# Editing a nanobody against a DUF2249 protein

The nanobody covered a largely nonpolar surface on a DUF2249 domain-containing protein from Oxalobacteraceae: an exposed strand, a neighboring helix bearing charged side chains, and the loop following that helix.

Target sequence: MSAATAAAAFLDVSGLLPPEPMERILEALATLPPDMALQVLIDREPFPLYRVLERHAYRHRLTPRDDGRFDLAIQKRSCNEH

Starting nanobody: EVQLVESGGGVVQPGGSLRLSCAASGFTFSSYSMSWVRQAPGKGPEWVSRINSNGNLTYYADSVKGRFTISRDNSKNTLYLQMNSLRPEDTALYYCARWDYKSKVFISSSQGTLVTVSS

Structure prediction before any mutation:
Amino acid sequence: MSAATAAAAFLDVSGLLPPEPMERILEALATLPPDMALQVLIDREPFPLYRVLERHAYRHRLTPRDDGRFDLAIQKRSCNEH
Amino acid sequence: EVQLVESGGGVVQPGGSLRLSCAASGFTFSSYSMSWVRQAPGKGPEWVSRINSNGNLTYYADSVKGRFTISRDNSKNTLYLQMNSLRPEDTALYYCARWDYKSKVFISSSQGTLVTVSS
């Protein structure tokens, strides 16, 4: 019944000055359920974030947009992944 | 349990109109900011519009300004998106999402409603 209700969270940090984008992403990840994907809109590629994501077993996908901003998808690695 | 159920999607020709609805239950609807987010095939999500809890402040992405109107009826626990002058690039799954005060993000818990704009 609830399999069709997989939740996703949406965070727009475009227009925010460092360090707010990274702080908001980390705050959201710390408070969301581990099975919930976080979809982020961000102005610049957040290189410092990637080491933190790896340390806490998150995977990510960064996709550039035509307008120069980025879509960043973050999800916790499942227990069945290597 | 928080539930959001979108409806009103369909197939429409360019220049047409659709009105999307999002029925809310399991929470005090009038206390929450709400949002419409869309995702076209193969692309990331686009934040389309936002509306505050009493409906007097709205925000629109540049791509939809002047064509789309967000509204809410707190007595019916329903969020709306009126979409006019539809274009092929508006083709997407449309989701409604609720502001989450703890995580400070908008959260959707549904499959969305599909809008297809094609000749």

All structures and outcomes here came from computational prediction and assessment of the interface, not from measurement. Residues are numbered sequentially along each chain, without an antibody numbering scheme.

The binder's third hypervariable loop, CDR3, ran past the target's helix and along its strand, while framework residues Val37, Pro45 and Trp47 gathered around target Phe10. Each mutant was made from and compared with the reference, the best design up to that point, initially the starting nanobody. All edits were in the binder.

## Ile107Phe + Ser108Leu

Ile107Phe + Ser108Leu was strongly disfavored by the calculation. Ile107 had rested against target Ala9 and Met36, and Ser108 had shared a backbone hydrogen bond with target Ala8. The mutant could not be placed reliably. Larger side chains may have crowded the strand pairing, though neither edit was tested alone.

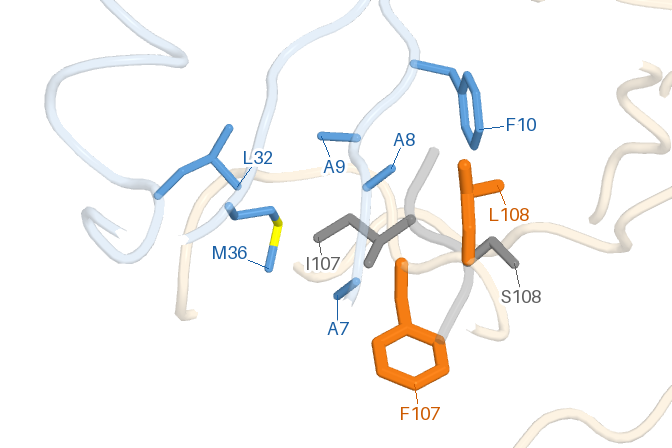
Ile107Phe + Ser108Leu overlaid on the reference pose, with old side chains gray, new ones orange, and target residues including Ala8, Ala9 and Met36 blue. Only one of the repeated predictions is pictured each time, with dashes for its possible hydrogen bonds; the description keeps to bonds found in a majority of the models.

## Val105Asp + Phe106Ile

With Val105Asp + Phe106Ile, the modelled interface deteriorated sharply. Val105 had sat among target Ala9, Leu11 and Leu32, while the Phe106 backbone bonded to that of target Phe10. No dependable binding geometry remained. Burying a carboxylate among hydrocarbon groups is costly, making aspartate a plausible cause, although isoleucine may have contributed.

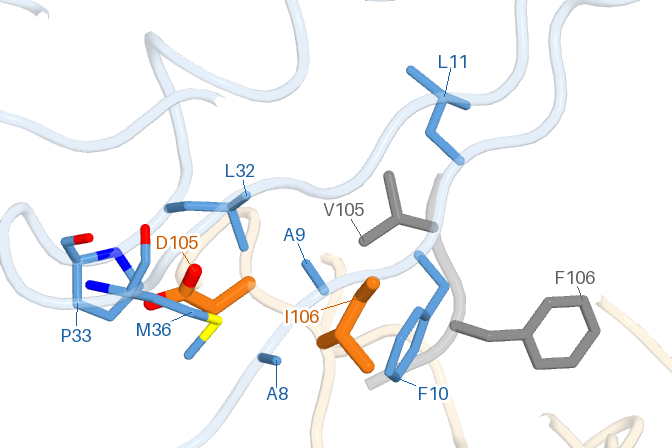
Val105Asp + Phe106Ile overlaid on the reference pose near target Ala9, Phe10, Leu11 and Leu32.

## Ser103Thr + Val105Leu

Ser103Thr + Val105Leu was predicted to weaken binding greatly. Both original residues had touched target Leu32, and the mutant's placement became uncertain. Each edit added just one carbon, suggesting little spare room around that leucine.

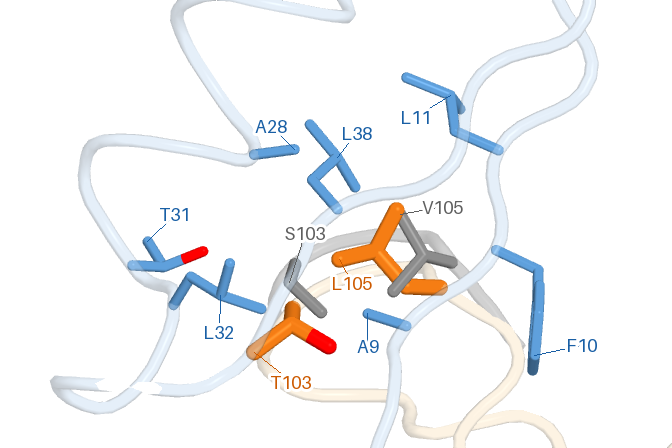
Ser103Thr + Val105Leu beside target Leu11, Thr31 and Leu32.

## Lys102Gly

The calculation disfavored Lys102Gly. Lys102 had leaned on Thr31 in the target's helix, and without it the complex was not confidently modelled. Glycine removes the side chain and frees the backbone, either of which could have unsettled CDR3.

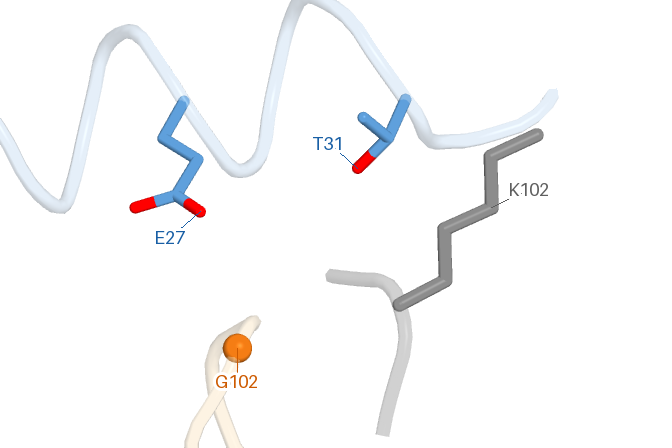
Lys102Gly overlaid on the reference pose near target Glu27 and Thr31.

## Lys102Asn + Val105Ile

Lys102Asn + Val105Ile caused a large deterioration of the modelled interface. The contacts of Lys102 with target Thr31 and of Val105 with its nonpolar pocket gave way to an uncertain arrangement. Asparagine may have been too short, or isoleucine too bulky; their effects could not be separated.

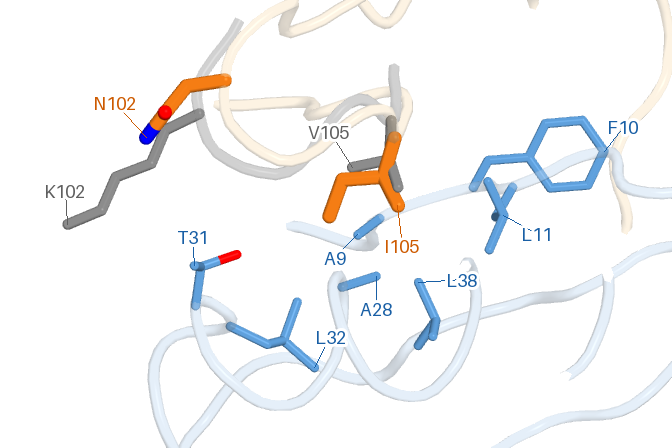
Lys102Asn + Val105Ile with target Ala9, Leu11, Thr31 and Leu32.

## Ser103Met + Phe106Val

For Ser103Met + Phe106Val, much weaker binding was predicted. Ser103 had adjoined target Leu32 and Phe106 had paired with the backbone of target Phe10, but the mutant found no convincing orientation. Methionine may have overfilled a small space. Valine retained the necessary backbone groups, so any cost there presumably arose from side-chain shape.

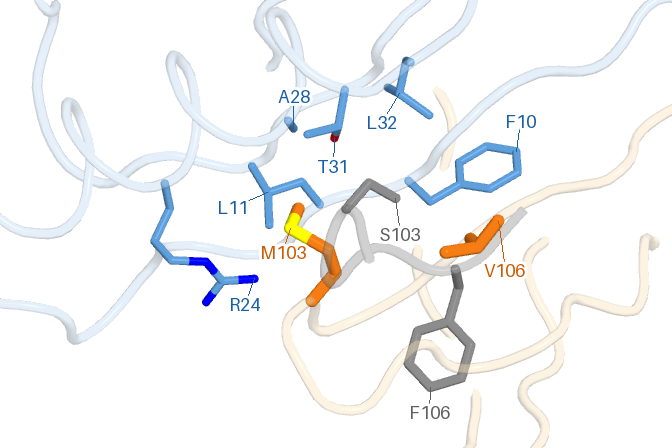
Ser103Met + Phe106Val overlaid on the reference pose near target Phe10, Thr31 and Leu32.

## Phe106Leu + Ile107Asn

Phe106Leu + Ile107Asn was heavily disfavored in the calculation. The original pair had supplied backbone bonding to target Phe10 and nonpolar contact with target Ala9 and Met36, none of which could be assigned confidently afterward. A polar amide probably suited that patch poorly, and losing the aromatic ring may also have mattered.

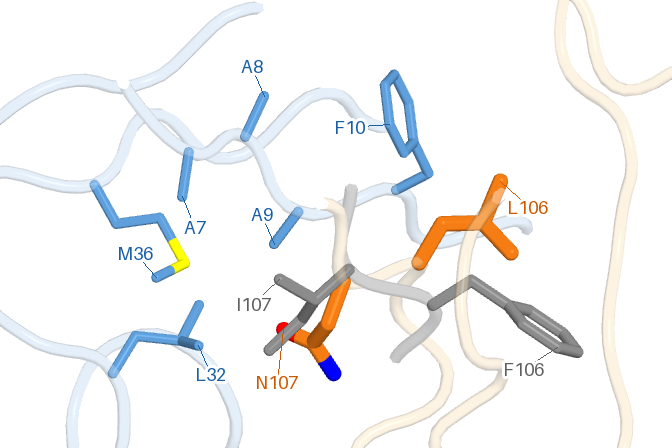
Phe106Leu + Ile107Asn overlaid on the reference pose near target Ala9, Phe10 and Met36.

## Lys104Arg + Phe106Trp

With Lys104Arg + Phe106Trp, the modelled interface improved, and this mutant became the reference. Arg104 kept lysine's salt bridge to target Glu27 and also lay against target Arg24, gaining a backbone-mediated hydrogen bond despite the nearby like charge. Trp106 preserved the backbone bond to target Phe10 and now packed against that residue too.

The broad guanidinium and indole groups plausibly offered more contact surface, but neither edit could be credited alone. Elsewhere, binder Ser110 reached target Thr5, while binder Ile107 lost touch with target Ala9.

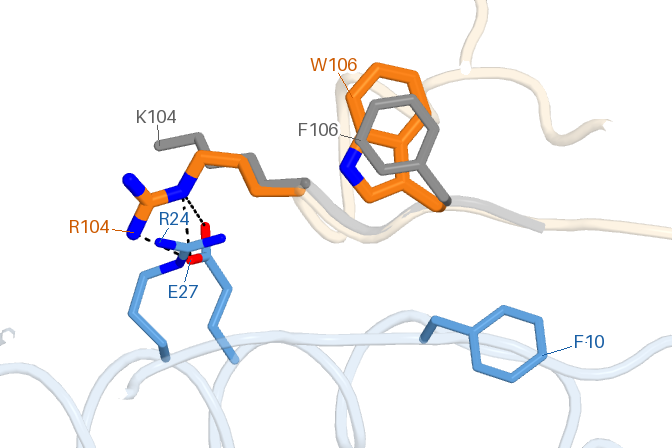
Lys104Arg + Phe106Trp with target Phe10, Arg24 and Glu27.

## Asn54Gly + Lys102Arg

Asn54Gly + Lys102Arg was predicted to strengthen binding, and both edits were carried forward. In the preceding reference, Lys102 had only grazed target Glu27 and Thr31; Arg102 hydrogen-bonded to the Thr31 backbone. Arginine's reach may explain the gain, although an indirect effect of position 54, which made no persistent target contact in either form, remained possible. The contact between binder Ser110 and target Thr5 disappeared.

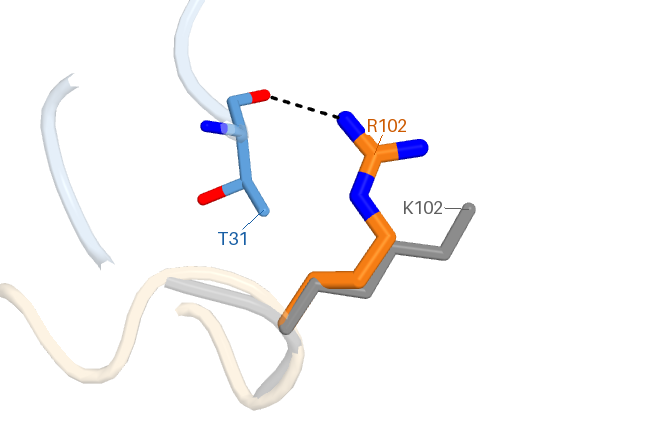
Lys102Arg beside target Thr31.

## Val105Ala + Ile107Val

The calculation strongly disfavored Val105Ala + Ile107Val. Val105 had occupied the space between target Ala9, Leu11 and Leu32, and Ile107 had met target Met36. Trimming both left no trustworthy model of the complex, perhaps because the nonpolar center was underfilled.

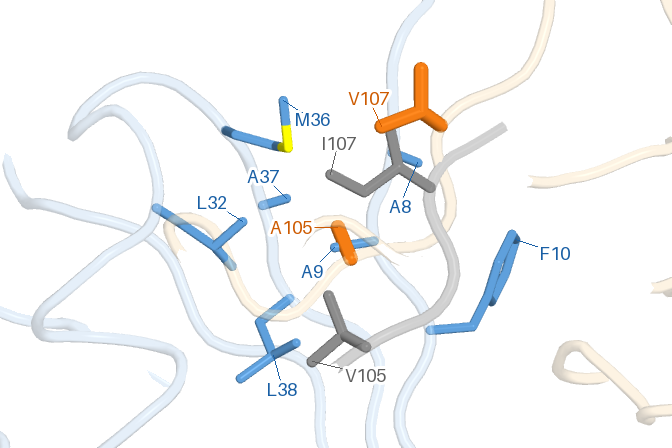
Val105Ala + Ile107Val overlaid on the reference pose near target Ala9, Leu32 and Met36.

## Val105Ser

Val105Ser greatly weakened predicted binding. With a small hydroxyl-bearing residue replacing the valine that faced target Ala9, Leu11 and Leu32, the binder had no well-defined placement. This single edit isolated the importance of position 105, which apparently needed a snug hydrophobic fit.

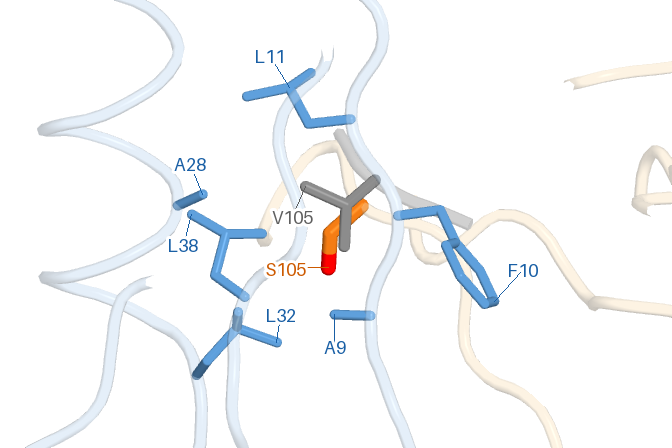
Val105Ser overlaid on the reference pose near target Ala9, Leu11 and Leu32.

## Ser103His + Arg104Thr

After Ser103His + Arg104Thr, the modelled interface deteriorated severely. Ser103 had nestled against target Ala28 and Leu32, and Arg104 had engaged target Arg24 and Glu27. The mutant's contacts were unresolved. Histidine may have crowded the helix, while threonine lacked the charge for a salt bridge.

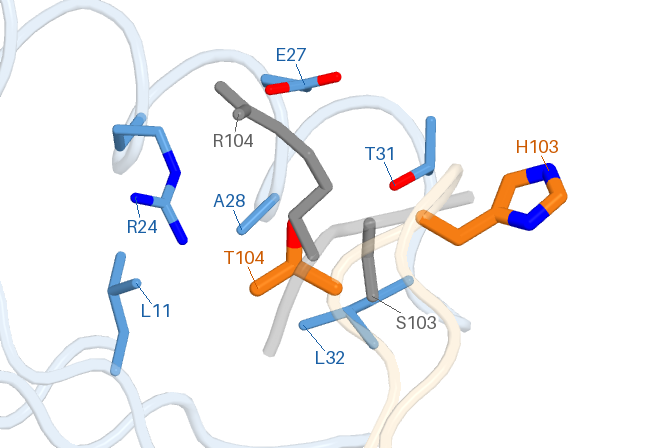
Ser103His + Arg104Thr overlaid on the reference pose near target Arg24, Glu27, Ala28 and Leu32.

## Ser103Ala

Ser103Ala was favored by the calculation and entered the reference. Serine had contacted target Ala28 and Leu32, whereas alanine contacted Thr31 and Leu32. A methyl group probably suited this tight site better than a hydroxyl that had to shed water. That reading fitted the losses with larger threonine, methionine and histidine, although each had accompanied another edit.

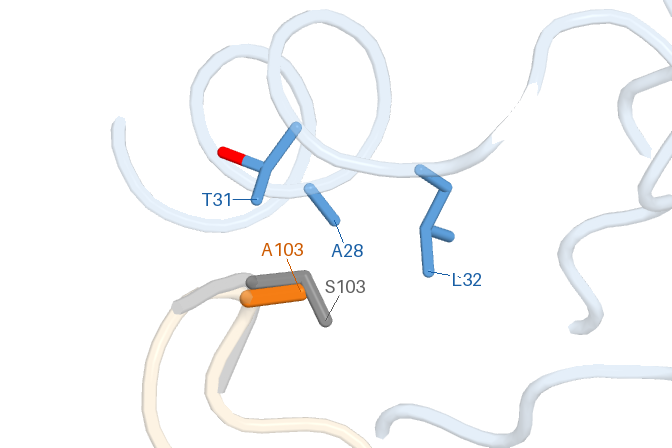
Ser103Ala with target Ala28, Thr31 and Leu32.

## Ile107Val

Ile107Val left predicted binding essentially unchanged and was not retained. Valine touched target Met36 just as isoleucine had, so the extra carbon seemed dispensable. This pointed to Val105Ala as the likelier cause of the loss with Val105Ala + Ile107Val, although the reference had since changed at position 103.

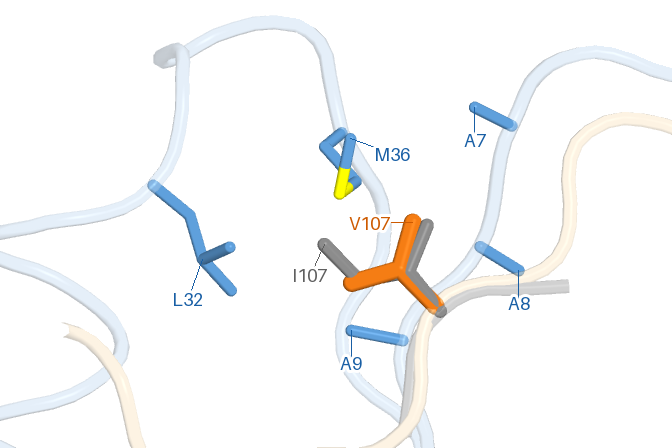
Ile107Val near target Ala9, Leu32 and Met36.

## Ser33Glu

Ser33Glu improved the modelled interface and was carried forward. Neither serine nor glutamate at this first-loop position made lasting contact with the target. Binder Gly44 gained a backbone hydrogen bond to target Arg65 elsewhere, but the edited residue's own contacts did not explain the result.

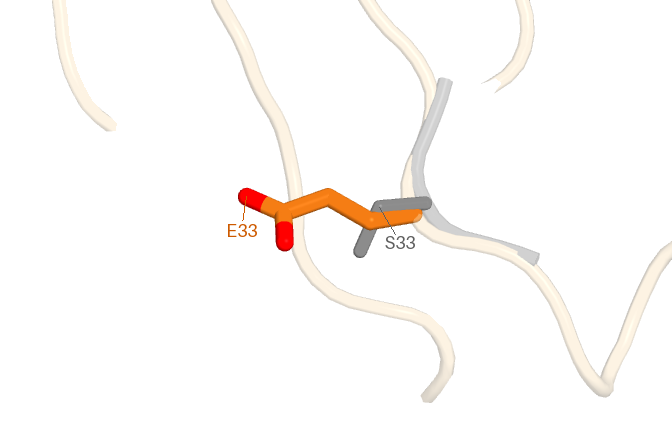
Ser33Glu, with no target residue near enough to draw.

## Arg104Gln + Trp106Val

Arg104Gln + Trp106Val was expected from the model to weaken binding substantially. Arg104 had held target Arg24 and Glu27, and Trp106 had lain against target Phe10; their replacements yielded no reliable complex. Removing both the charge and the aromatic surface probably loosened the hold on helix and strand together.

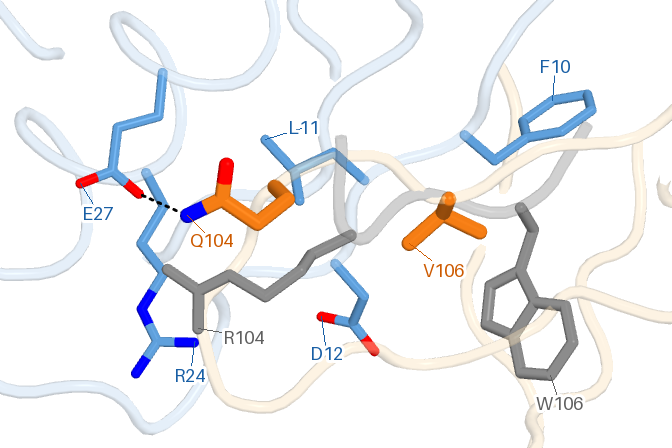
Arg104Gln + Trp106Val with target Phe10, Arg24 and Glu27.

## Arg102Trp + Trp106Tyr

The calculation disfavored Arg102Trp + Trp106Tyr by a wide margin. Trp102 rested on target Thr31, as Arg102 did in the current reference. Tyr106 kept the backbone bond to target Phe10 but lost tryptophan's packing there, and the bond from binder Gly44 to target Arg65 vanished. Like phenylalanine, tyrosine may have been too small to cover Phe10, though a cost from Trp102 could not be excluded.

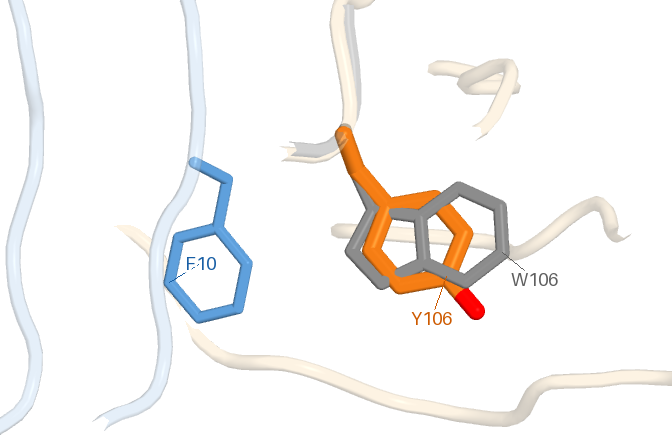
Trp106Tyr beside target Phe10.

## Ala103Ser + Arg104Gly

With Ala103Ser + Arg104Gly, the modelled interface deteriorated greatly. Serine preserved alanine's contacts with target Thr31 and Leu32. Glycine, however, merely brushed target Leu11, giving up the salt bridge to target Glu27 and all contact with target Arg24. Losing arginine probably dominated, with the reversal of the favorable Ser103Ala edit adding to the cost.

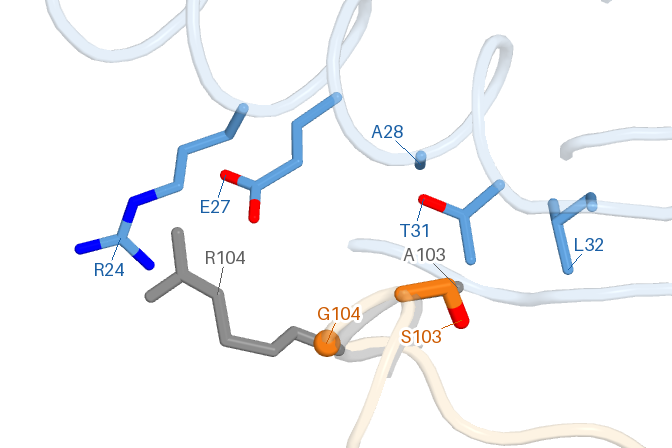
Ala103Ser + Arg104Gly with target Arg24, Glu27, Thr31 and Leu32.

## Asn56Thr

The calculation was essentially indifferent to Asn56Thr, and the reference stood. Neither residue at this second-loop position engaged the target consistently, in keeping with a mild polar exchange outside the interface.

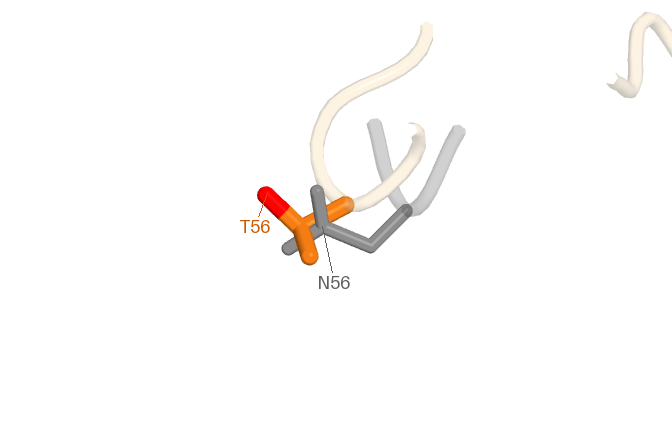
Asn56Thr, with no target residue close enough to appear.

## The final design

The best design was the one obtained with Ser33Glu, and it was predicted to bind far more strongly than the starting nanobody. It combined Ser33Glu + Asn54Gly + Lys102Arg + Ser103Ala + Lys104Arg + Phe106Trp.

Final nanobody: EVQLVESGGGVVQPGGSLRLSCAASGFTFSSYEMSWVRQAPGKGPEWVSRINSGGNLTYYADSVKGRFTISRDNSKNTLYLQMNSLRPEDTALYYCARWDYRARVWISSSQGTLVTVSS

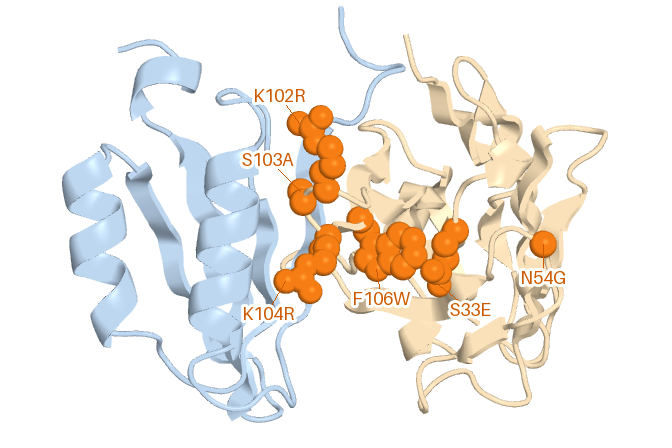
The final complex, with the target pale blue, the binder pale orange, and side chains differing from the start as orange spheres.

## What this target wants from a binder

The predictions favored an interface carried by binder residues 102 to 108. Along the strand, the backbones of positions 106 and 108 paired with target Phe10 and Ala8. Tryptophan at 106 added packing against Phe10, which binder Val37 and Pro45 also contacted, while the backbone at binder Gly44 bonded to target Arg65 and Asp71. Position 105 was best served by valine, set among target Ala9, Leu11 and Leu32, whereas 107 accepted isoleucine or valine.

Along the helix, the preferred arrangement was arginine at 102 against target Thr31, a small nonpolar alanine at 103, and arginine at 104 spanning target Arg24 and Glu27. Glutamate at binder position 33 was also favored, without a direct contact to explain it.

The predictions argued against replacing Val105, placing glycine at 102, enlarging 103, removing the positive charge at 104, shrinking 106, putting aromatic or polar groups at 107, or adding bulk at 108. Only the first two warnings had support from single edits; the others rested on paired changes. Overall, the calculation favored compact hydrophobic side chains at the center, with long cationic and broad aromatic ones beside them.